# Antibody Fv edits against a Lactobacillaceae DNA alkylation repair enzyme

Target, a DNA alkylation repair enzyme from Lactobacillaceae: MRATDKWVRRVGIMLQLGWKERTDSQYLQTAILANQGDEDFFIQKAIGWALRDYSKVNPEWVRTFVANHALSALAQREGCKYL

Starting Fv, numbered sequentially along each chain: VH: EVQLVQSGAEVKKPGASVKVSCKASGYTSTGFYMYWVRQAPGQGLEWIGEIDSDDGKTNFNEKFKSRATLTVDTSTSTAYLELSSLRSEDTAVYYCARGDYFDYWGQGTLVTVSS VL: DIQMTQSPSSLSASVGDRVTITCKASQNVLTPLAWFQQKPGKAPKGLIRSISTLMSGVPSRFSGSGSGTDFTLTISSLQPEDFATYYCQQVLQPPLTFGQGTKVEIK

Predicted starting complex, target first:
Amino acid sequence: MRATDKWVRRVGIMLQLGWKERTDSQYLQTAILANQGDEDFFIQKAIGWALRDYSKVNPEWVRTFVANHALSALAQREGCKYL
Amino acid sequence: EVQLVQSGAEVKKPGASVKVSCKASGYTSTGFYMYWVRQAPGQGLEWIGEIDSDDGKTNFNEKFKSRATLTVDTSTSTAYLELSSLRSEDTAVYYCARGDYFDYWGQGTLVTVSS
Amino acid sequence: DIQMTQSPSSLSASVGDRVTITCKASQNVLTPLAWFQQKPGKAPKGLIRSISTLMSGVPSRFSGSGSGTDFTLTISSLQPEDFATYYCQQVLQPPLTFGQGTKVEIK
Repeated sequence: MRATDKWVRRVGIMLQLGWKERTDSQYLQTAILANQGDEDFFIQKAIGWALRDYSKVNPEWVRTFVANHALSALAQREGCKYL
Repeated sequence: EVQLVQSGAEVKKPGASVKVSCKASGYTSTGFYMYWVRQAPGQGLEWIGEIDSDDGKTNFNEKFKSRATLTVDTSTSTAYLELSSLRSEDTAVYYCARGDYFDYWGQGTLVTVSS
Repeated sequence: DIQMTQSPSSLSASVGDRVTITCKASQNVLTPLAWFQQKPGKAPKGLIRSISTLMSGVPSRFSGSGSGTDFTLTISSLQPEDFATYYCQQVLQPPLTFGQGTKVEIK
């Protein structure tokens, strides 16, 4: 069930931090797209961090994801730091 | 709407320090980056650095890293740029800015460094 | 660091002219690219965000285009209030660098 509380949604976006190859990319995509339009600084930072973390093991997925979705400048900056 | 109001003009001697304030007014979120930019007379815009208002982490243009300090006082909604060891080439208008695409700018603070 | 290079550094134009300013990045900046207008004695004012999106209150004669490393600001019909200096900026990777500026002067 989706939470409307920003803090709970932020935790949901970052849930898989450090999971490396065990990351569920479908869950990651769903969590990001559900919050993509939120102008909140902390939500966009969380999106960026989740993408950055996953890019360490699957950079092409992240490049493709960023290319195919309208992400905020903050999310792109934080998520693409190592690409 | 967010407005950024900066402290007044400063005249300094070489070797001194200056501290420019930037106070935010209007309804604002609890998290943001504050950016600092300067412009020497007749010159272009030069990014100095930024501070994350939440955790205080900073990034600097390497040119300024050893001499610049950025702080935020959330209780007063005021950001500060301190630049030490001033030289004549530091004479410029200093701006604070905010927003993902630098949407909001302060009015600028002229800092003049002369002997 | 990503360098942003604008051309031309200045140009002269008449009211009604179409003006094109280019900005070239030393590496791919994705979509975090902005354009600003600055008049003497004033702070810069945002025109375009994310390559091509007009900021609030900006007239439709301004447009942005490009991708990757090559970007363009176009003023379709120059008005008297458009004589100013224009800057591009990448906001992807610190340092968040500006182009050197393009001064648009009356002919």

All structures are computed rather than measured, and every statement about binding is a prediction from the modeled interface.

## Heavy-chain D52->Y / light-chain P94->L

The predicted binding change for this candidate is a large decrease from the baseline, the starting design. Heavy-chain D52, in CDR-H2, packs against target F41 and forms a salt bridge with K45, while light-chain P94, in CDR-L3, rests on target R77. The candidate has no reliable pose. Losing the charge pair is a plausible cause, but the edits are not separated.

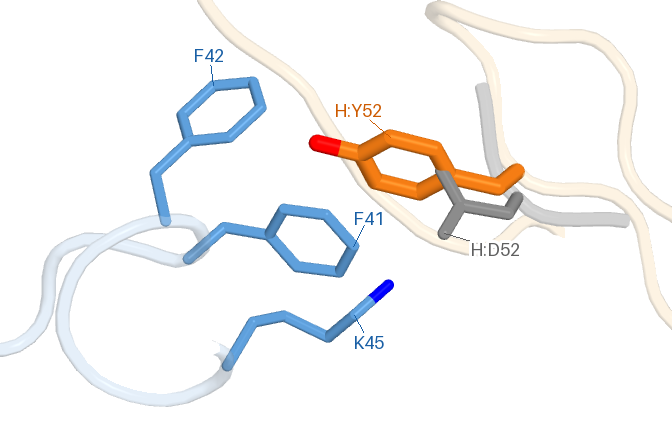
Heavy-chain D52->Y, overlaid on the baseline pose near target F41, F42 and K45, with the old side chain gray, the new one orange and target residues blue. The close-ups each come from a single predicted structure, whose polar contacts are dashed; only those that persist from model to model count as bonds in the text.

## Heavy-chain D100->I / light-chain P94->Q

This mutant looks like a large step backward in the model. In the baseline, heavy-chain D100 of CDR-H3 only grazes target S72, A73 and L74, and light-chain P94 meets R77. No dependable pose emerges, so contacts cannot show which edit is responsible.

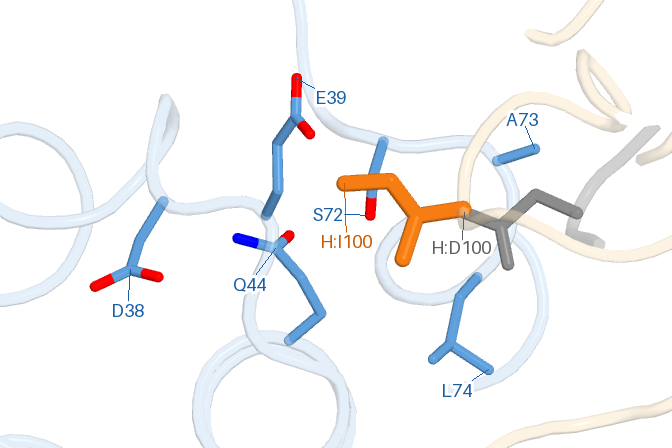
Heavy-chain D100->I near target S72, A73 and L74.

## Light-chain T31->H

The variant gives a predicted affinity loss. In CDR-L1, threonine hydrogen-bonds to target Q76. Histidine instead packs against Q76 and bonds to the target A67 backbone, while heavy-chain Y33 loses its hydrogen bond to target R77. The new bond apparently does not repay those losses here.

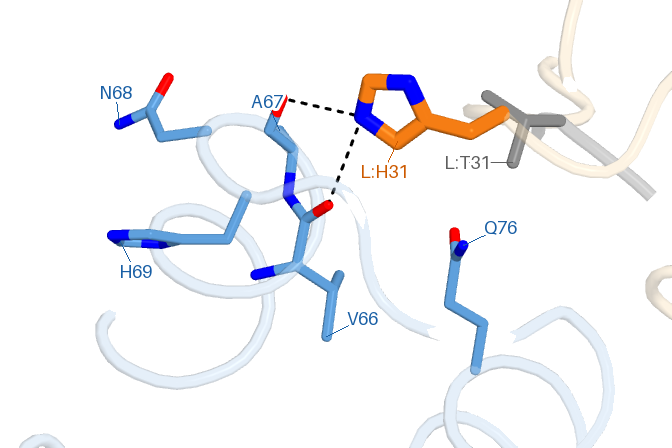
Light-chain T31->H near target A67 and Q76.

## Light-chain P32->A / P94->L

Predicted binding increases, and this candidate becomes the baseline. Light-chain P32 packs on target A73 and Q76, whereas alanine hydrogen-bonds to Q76 through its backbone, which now has the amide hydrogen that proline lacks. Light-chain L94 keeps the packing on target R77.

Heavy-chain D100 also settles against target S72 and A73 and bonds to the A73 backbone, although heavy-chain Y33 loses its bond to target E78. The pair may allow closer seating, but neither edit can be credited alone.

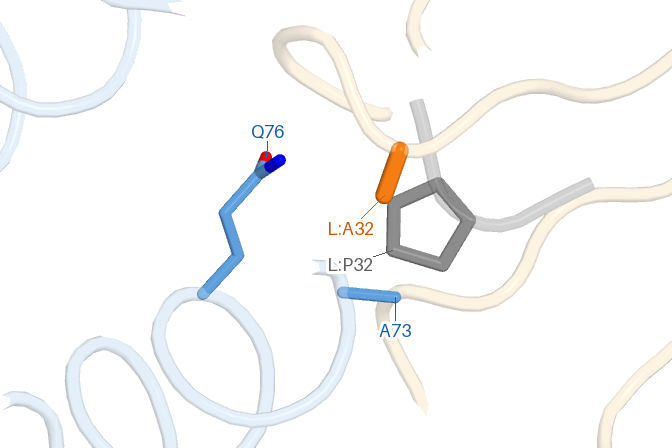
Light-chain P32->A near target A73 and Q76.

## Heavy-chain Y33->D / heavy-chain D54->I / light-chain L92->A

The triple mutant looks far weaker in the prediction and has no trustworthy pose. In the baseline, heavy-chain Y33 of CDR-H1 packs on target F41, L74 and R77 and hydrogen-bonds to R77. Heavy-chain D54 lies against target F42, and light-chain L92 against Q76. Replacing an aromatic ring with a charge beside hydrophobic residues is probably costly, though the other edits may contribute.

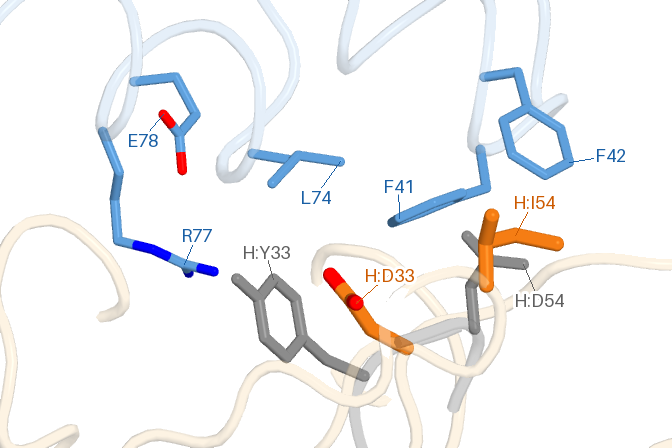
Heavy-chain Y33->D / D54->I near target F41, F42, L74 and R77.

## Heavy-chain D100->Y

This variant shows a large predicted affinity loss. Aspartate packs on target S72 and A73 and bonds to the backbone of A73 and L74. Tyrosine instead bonds to the backbone of target E39 and D40 and packs on E39, Q44, S72 and L74. Heavy-chain Y101 and light-chain L92 gain contacts, while heavy-chain Y33 loses its bond to target R77.

The wider reach does not help. A likely reason is that a small carboxylate suits the backbone amides near the start of the target helix at A73.

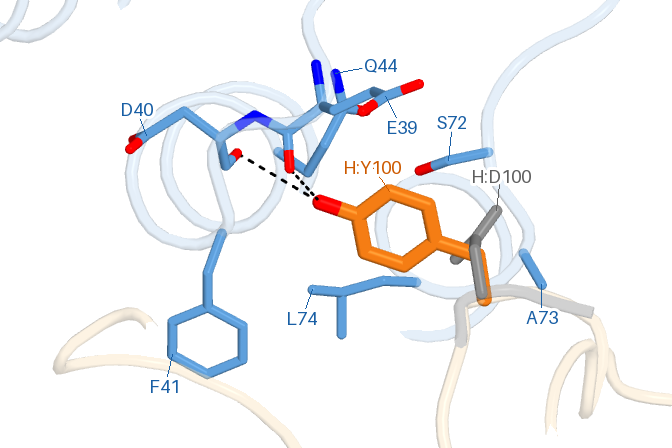
Heavy-chain D100->Y near target E39, D40, A73 and L74.

## Heavy-chain Y33->H / E50->S

The computed change in binding is a steep decrease, with no credible pose. Both edits affect partners of target R77: heavy-chain Y33 packs against it and hydrogen-bonds to it, and E50 of CDR-H2 forms a salt bridge with it. A smaller ring and a neutral serine probably leave this arginine poorly held.

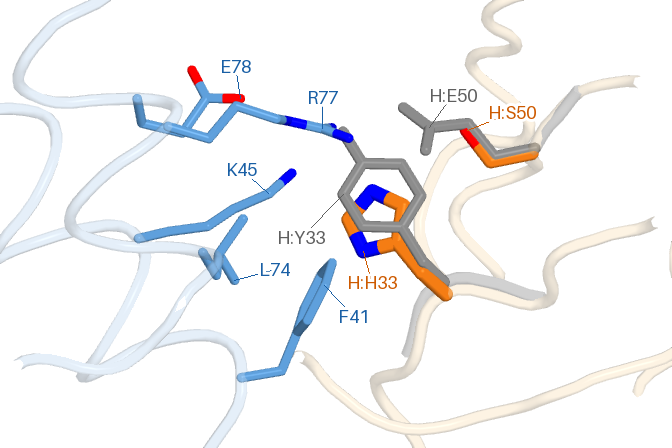
Heavy-chain Y33->H / E50->S, overlaid on the baseline pose near target F41, L74 and R77.

## Light-chain T31->H with A32 and L94 present

The mutant looks like an improvement in the model and becomes the baseline. Histidine gives up threonine's side-chain bond to target Q76 but retains the bond made by its backbone. It also bonds to the backbone of target V66 and A67 and packs on H69 and A70, while light-chain L30 gains packing on A67.

The same edit was unfavorable in the starting design. The intervening light-chain edits seem to position CDR-L1 so that histidine reaches this helix end and loop while staying anchored to target Q76.

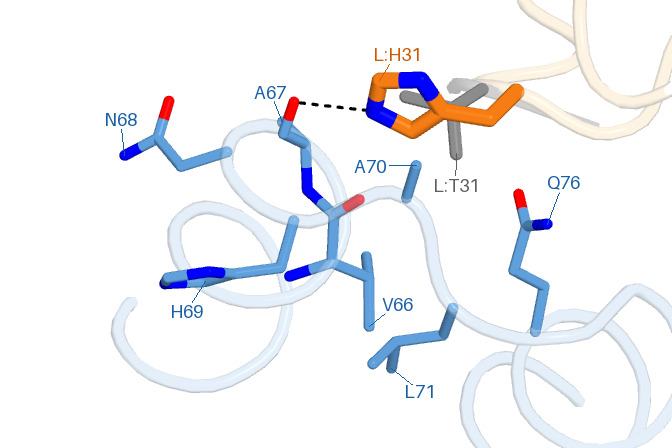
Light-chain T31->H near target V66, A67, H69, A70 and Q76.

## Heavy-chain F32->Y / Y101->T

The variant yields a predicted affinity loss. Heavy-chain position 32 only brushes target F41 with either ring. Heavy-chain Y101 packs on target A73 and hydrogen-bonds to Q76, whereas threonine barely reaches A73. The shortened CDR-H3 side chain is the likelier cause.

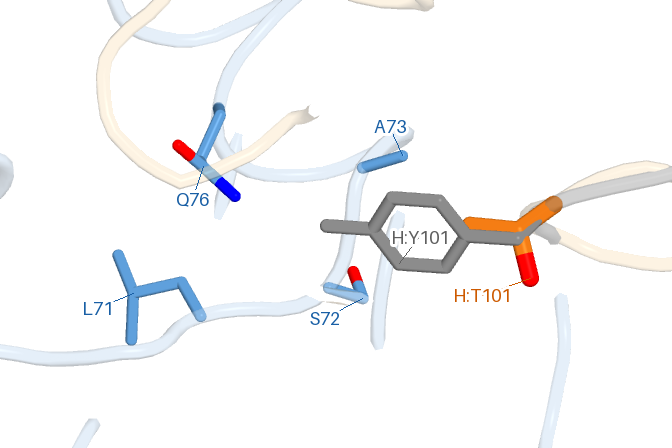
Heavy-chain Y101->T near target A73 and Q76.

## Heavy-chain E50->D / light-chain A32->H

Predicted binding decreases sharply, and the model finds no reliable pose. The edits alter the heavy-chain salt bridge to target R77 and the light-chain residue whose backbone bonds to Q76. Aspartate may be too short, histidine too bulky, or both.

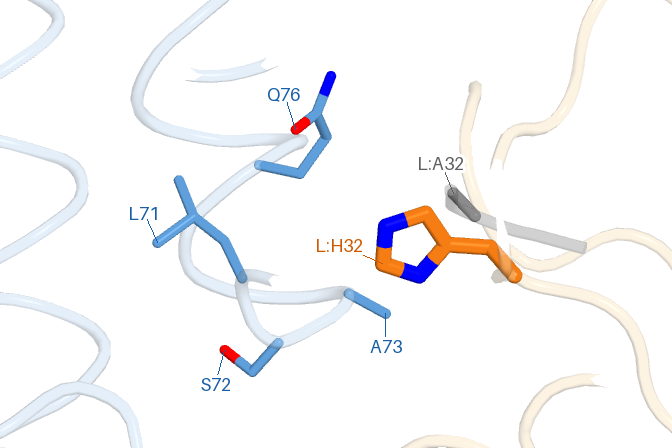
Light-chain A32->H near target A73 and Q76.

## Light-chain V29->A

This mutant looks about even with the baseline in the prediction and is not carried forward. Valine and alanine both make only marginal contact with target Q76, consistent with a minor role in binding.

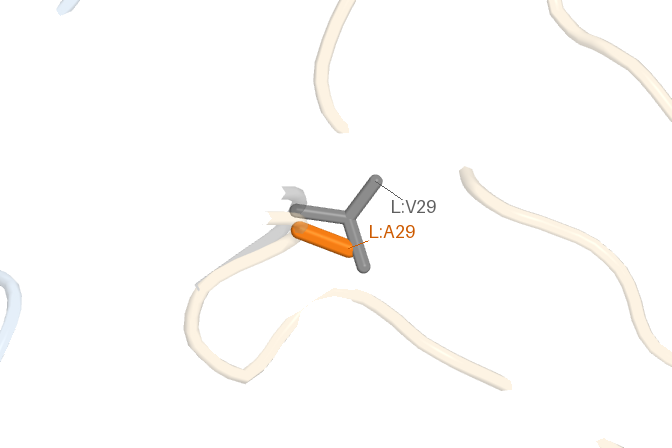
Light-chain V29->A, with no target residue close enough to be drawn.

## Heavy-chain F32->Y / light-chain V91->L / light-chain Q93->R

The variant gives a predicted affinity gain and becomes the baseline. Heavy-chain Y32 remains at the fringe of target F41, and light-chain L91 packs on A73 as valine did. Light-chain Q93 has no steady contact, but arginine bonds to the backbone of target C80 and L83.

A long hydrogen-bond donor suits these carbonyls and may explain the gain, although the edit is not isolated. Heavy-chain Y33 loses its bond to target R77, so that bond appears dispensable.

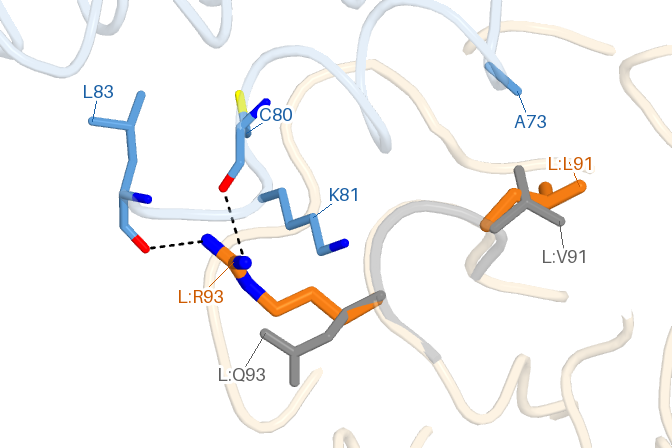
Light-chain V91->L / Q93->R near target A73, C80 and L83.

## Heavy-chain T30->S

Predicted binding is essentially unchanged, and the baseline stands. Threonine in CDR-H1 skims target F42, and serine skims F42 and K6. Neither forms a firm contact.

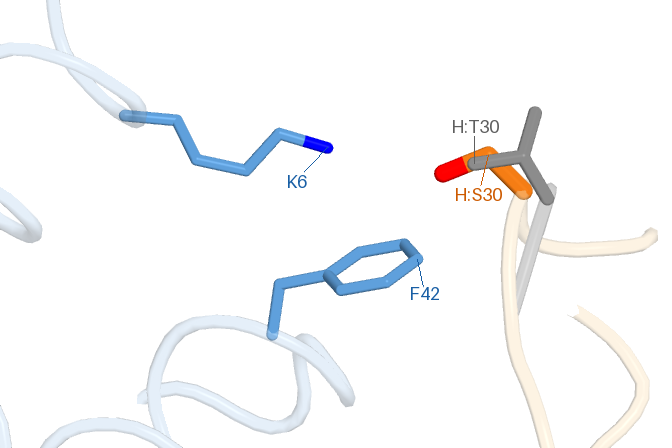
Heavy-chain T30->S near target K6 and F42.

## Light-chain H31->T / A32->P / R93->Q

This triple reversion looks like a major setback in the model. Light-chain T31 and P32 regain their original contacts with target Q76 and A73, but the bonds from their backbones to Q76 disappear, along with histidine's contacts at A67 and A70. Light-chain Q93 only grazes target R77, forfeiting the bonds to C80 and L83.

Heavy-chain Y101 also loses its bond to target Q76, and light-chain L30 leaves V66 and A67. The result supports the three replaced residues as a group.

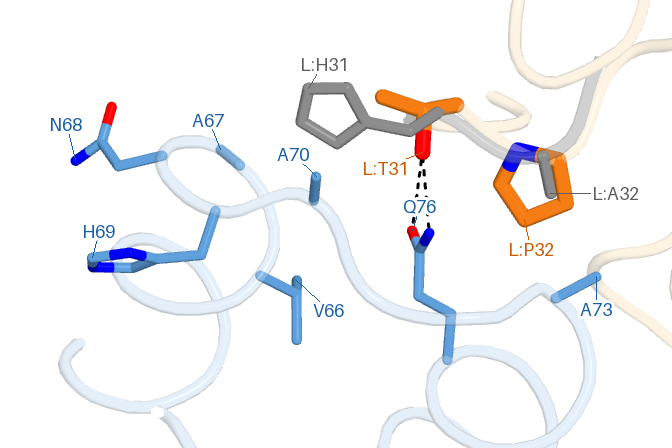
Light-chain H31->T / A32->P near target A67, A70, A73 and Q76.

## Heavy-chain D100->W

The variant shows a large predicted affinity loss and no dependable pose. Tryptophan removes the carboxylate that bonds to the backbone of target A73 and L74. Together with the tyrosine and isoleucine candidates, this suggests that the site disfavors bulkier, uncharged side chains.

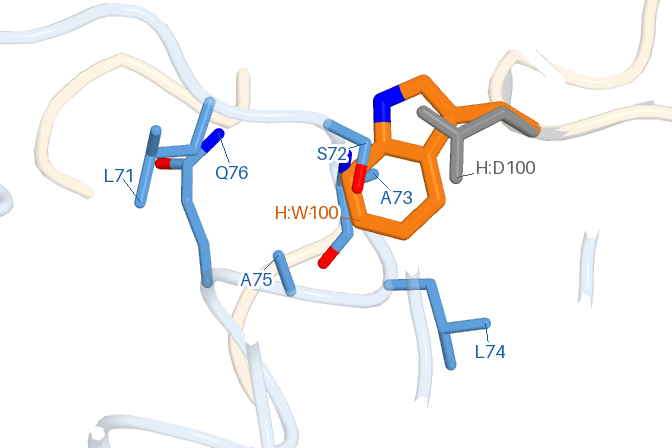
Heavy-chain D100->W, overlaid on the baseline pose near target S72, A73 and L74.

## Final design

The best design carries heavy-chain F32->Y and light-chain T31->H / P32->A / V91->L / Q93->R / P94->L. Its modeled interface is confident, and its predicted binding is far better than that of the starting Fv.

Final sequence: VH: EVQLVQSGAEVKKPGASVKVSCKASGYTSTGYYMYWVRQAPGQGLEWIGEIDSDDGKTNFNEKFKSRATLTVDTSTSTAYLELSSLRSEDTAVYYCARGDYFDYWGQGTLVTVSS VL: DIQMTQSPSSLSASVGDRVTITCKASQNVLHALAWFQQKPGKAPKGLIRSISTLMSGVPSRFSGSGSGTDFTLTISSLQPEDFATYYCQQLLRLPLTFGQGTKVEIK

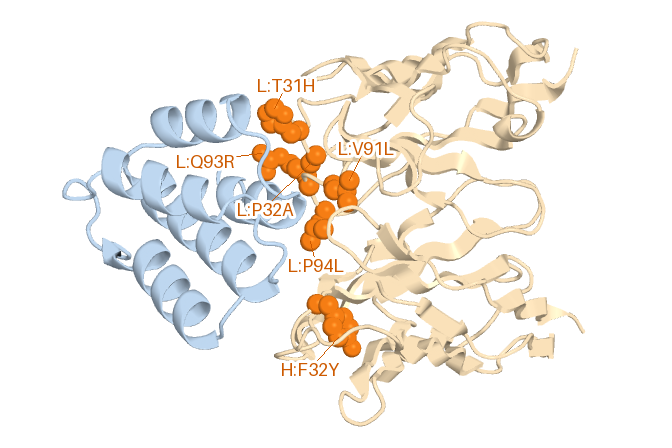
The final complex, with the target pale blue, the binder pale orange and side chains that differ from the start as orange spheres.

## What the predictions favor

On the heavy chain, the predictions favor acids at E50 and D52, paired with target R77 and K45, and a small acid at D100 against the A73 and L74 backbone. Tyrosine suits position 33, over target F41 and L74, and position 101, beside A73 and Q76. Heavy-chain D54 stays against target F42.

On the light chain, they favor a small residue with a free backbone amide at 32, facing target Q76, and histidine at 31 once A32 and L94 are present. R93 reaches the target's C-terminal backbone, while leucines at 30, 91, 92 and 94 pack along its helices.

The main changes to avoid are bulk at heavy-chain 100 and combined reversion of light-chain 31, 32 and 93. Candidates that alter the salt bridges or shrink either contacting tyrosine also fare poorly, though always with other edits present. Trimming heavy-chain T30 or light-chain V29 makes little predicted difference.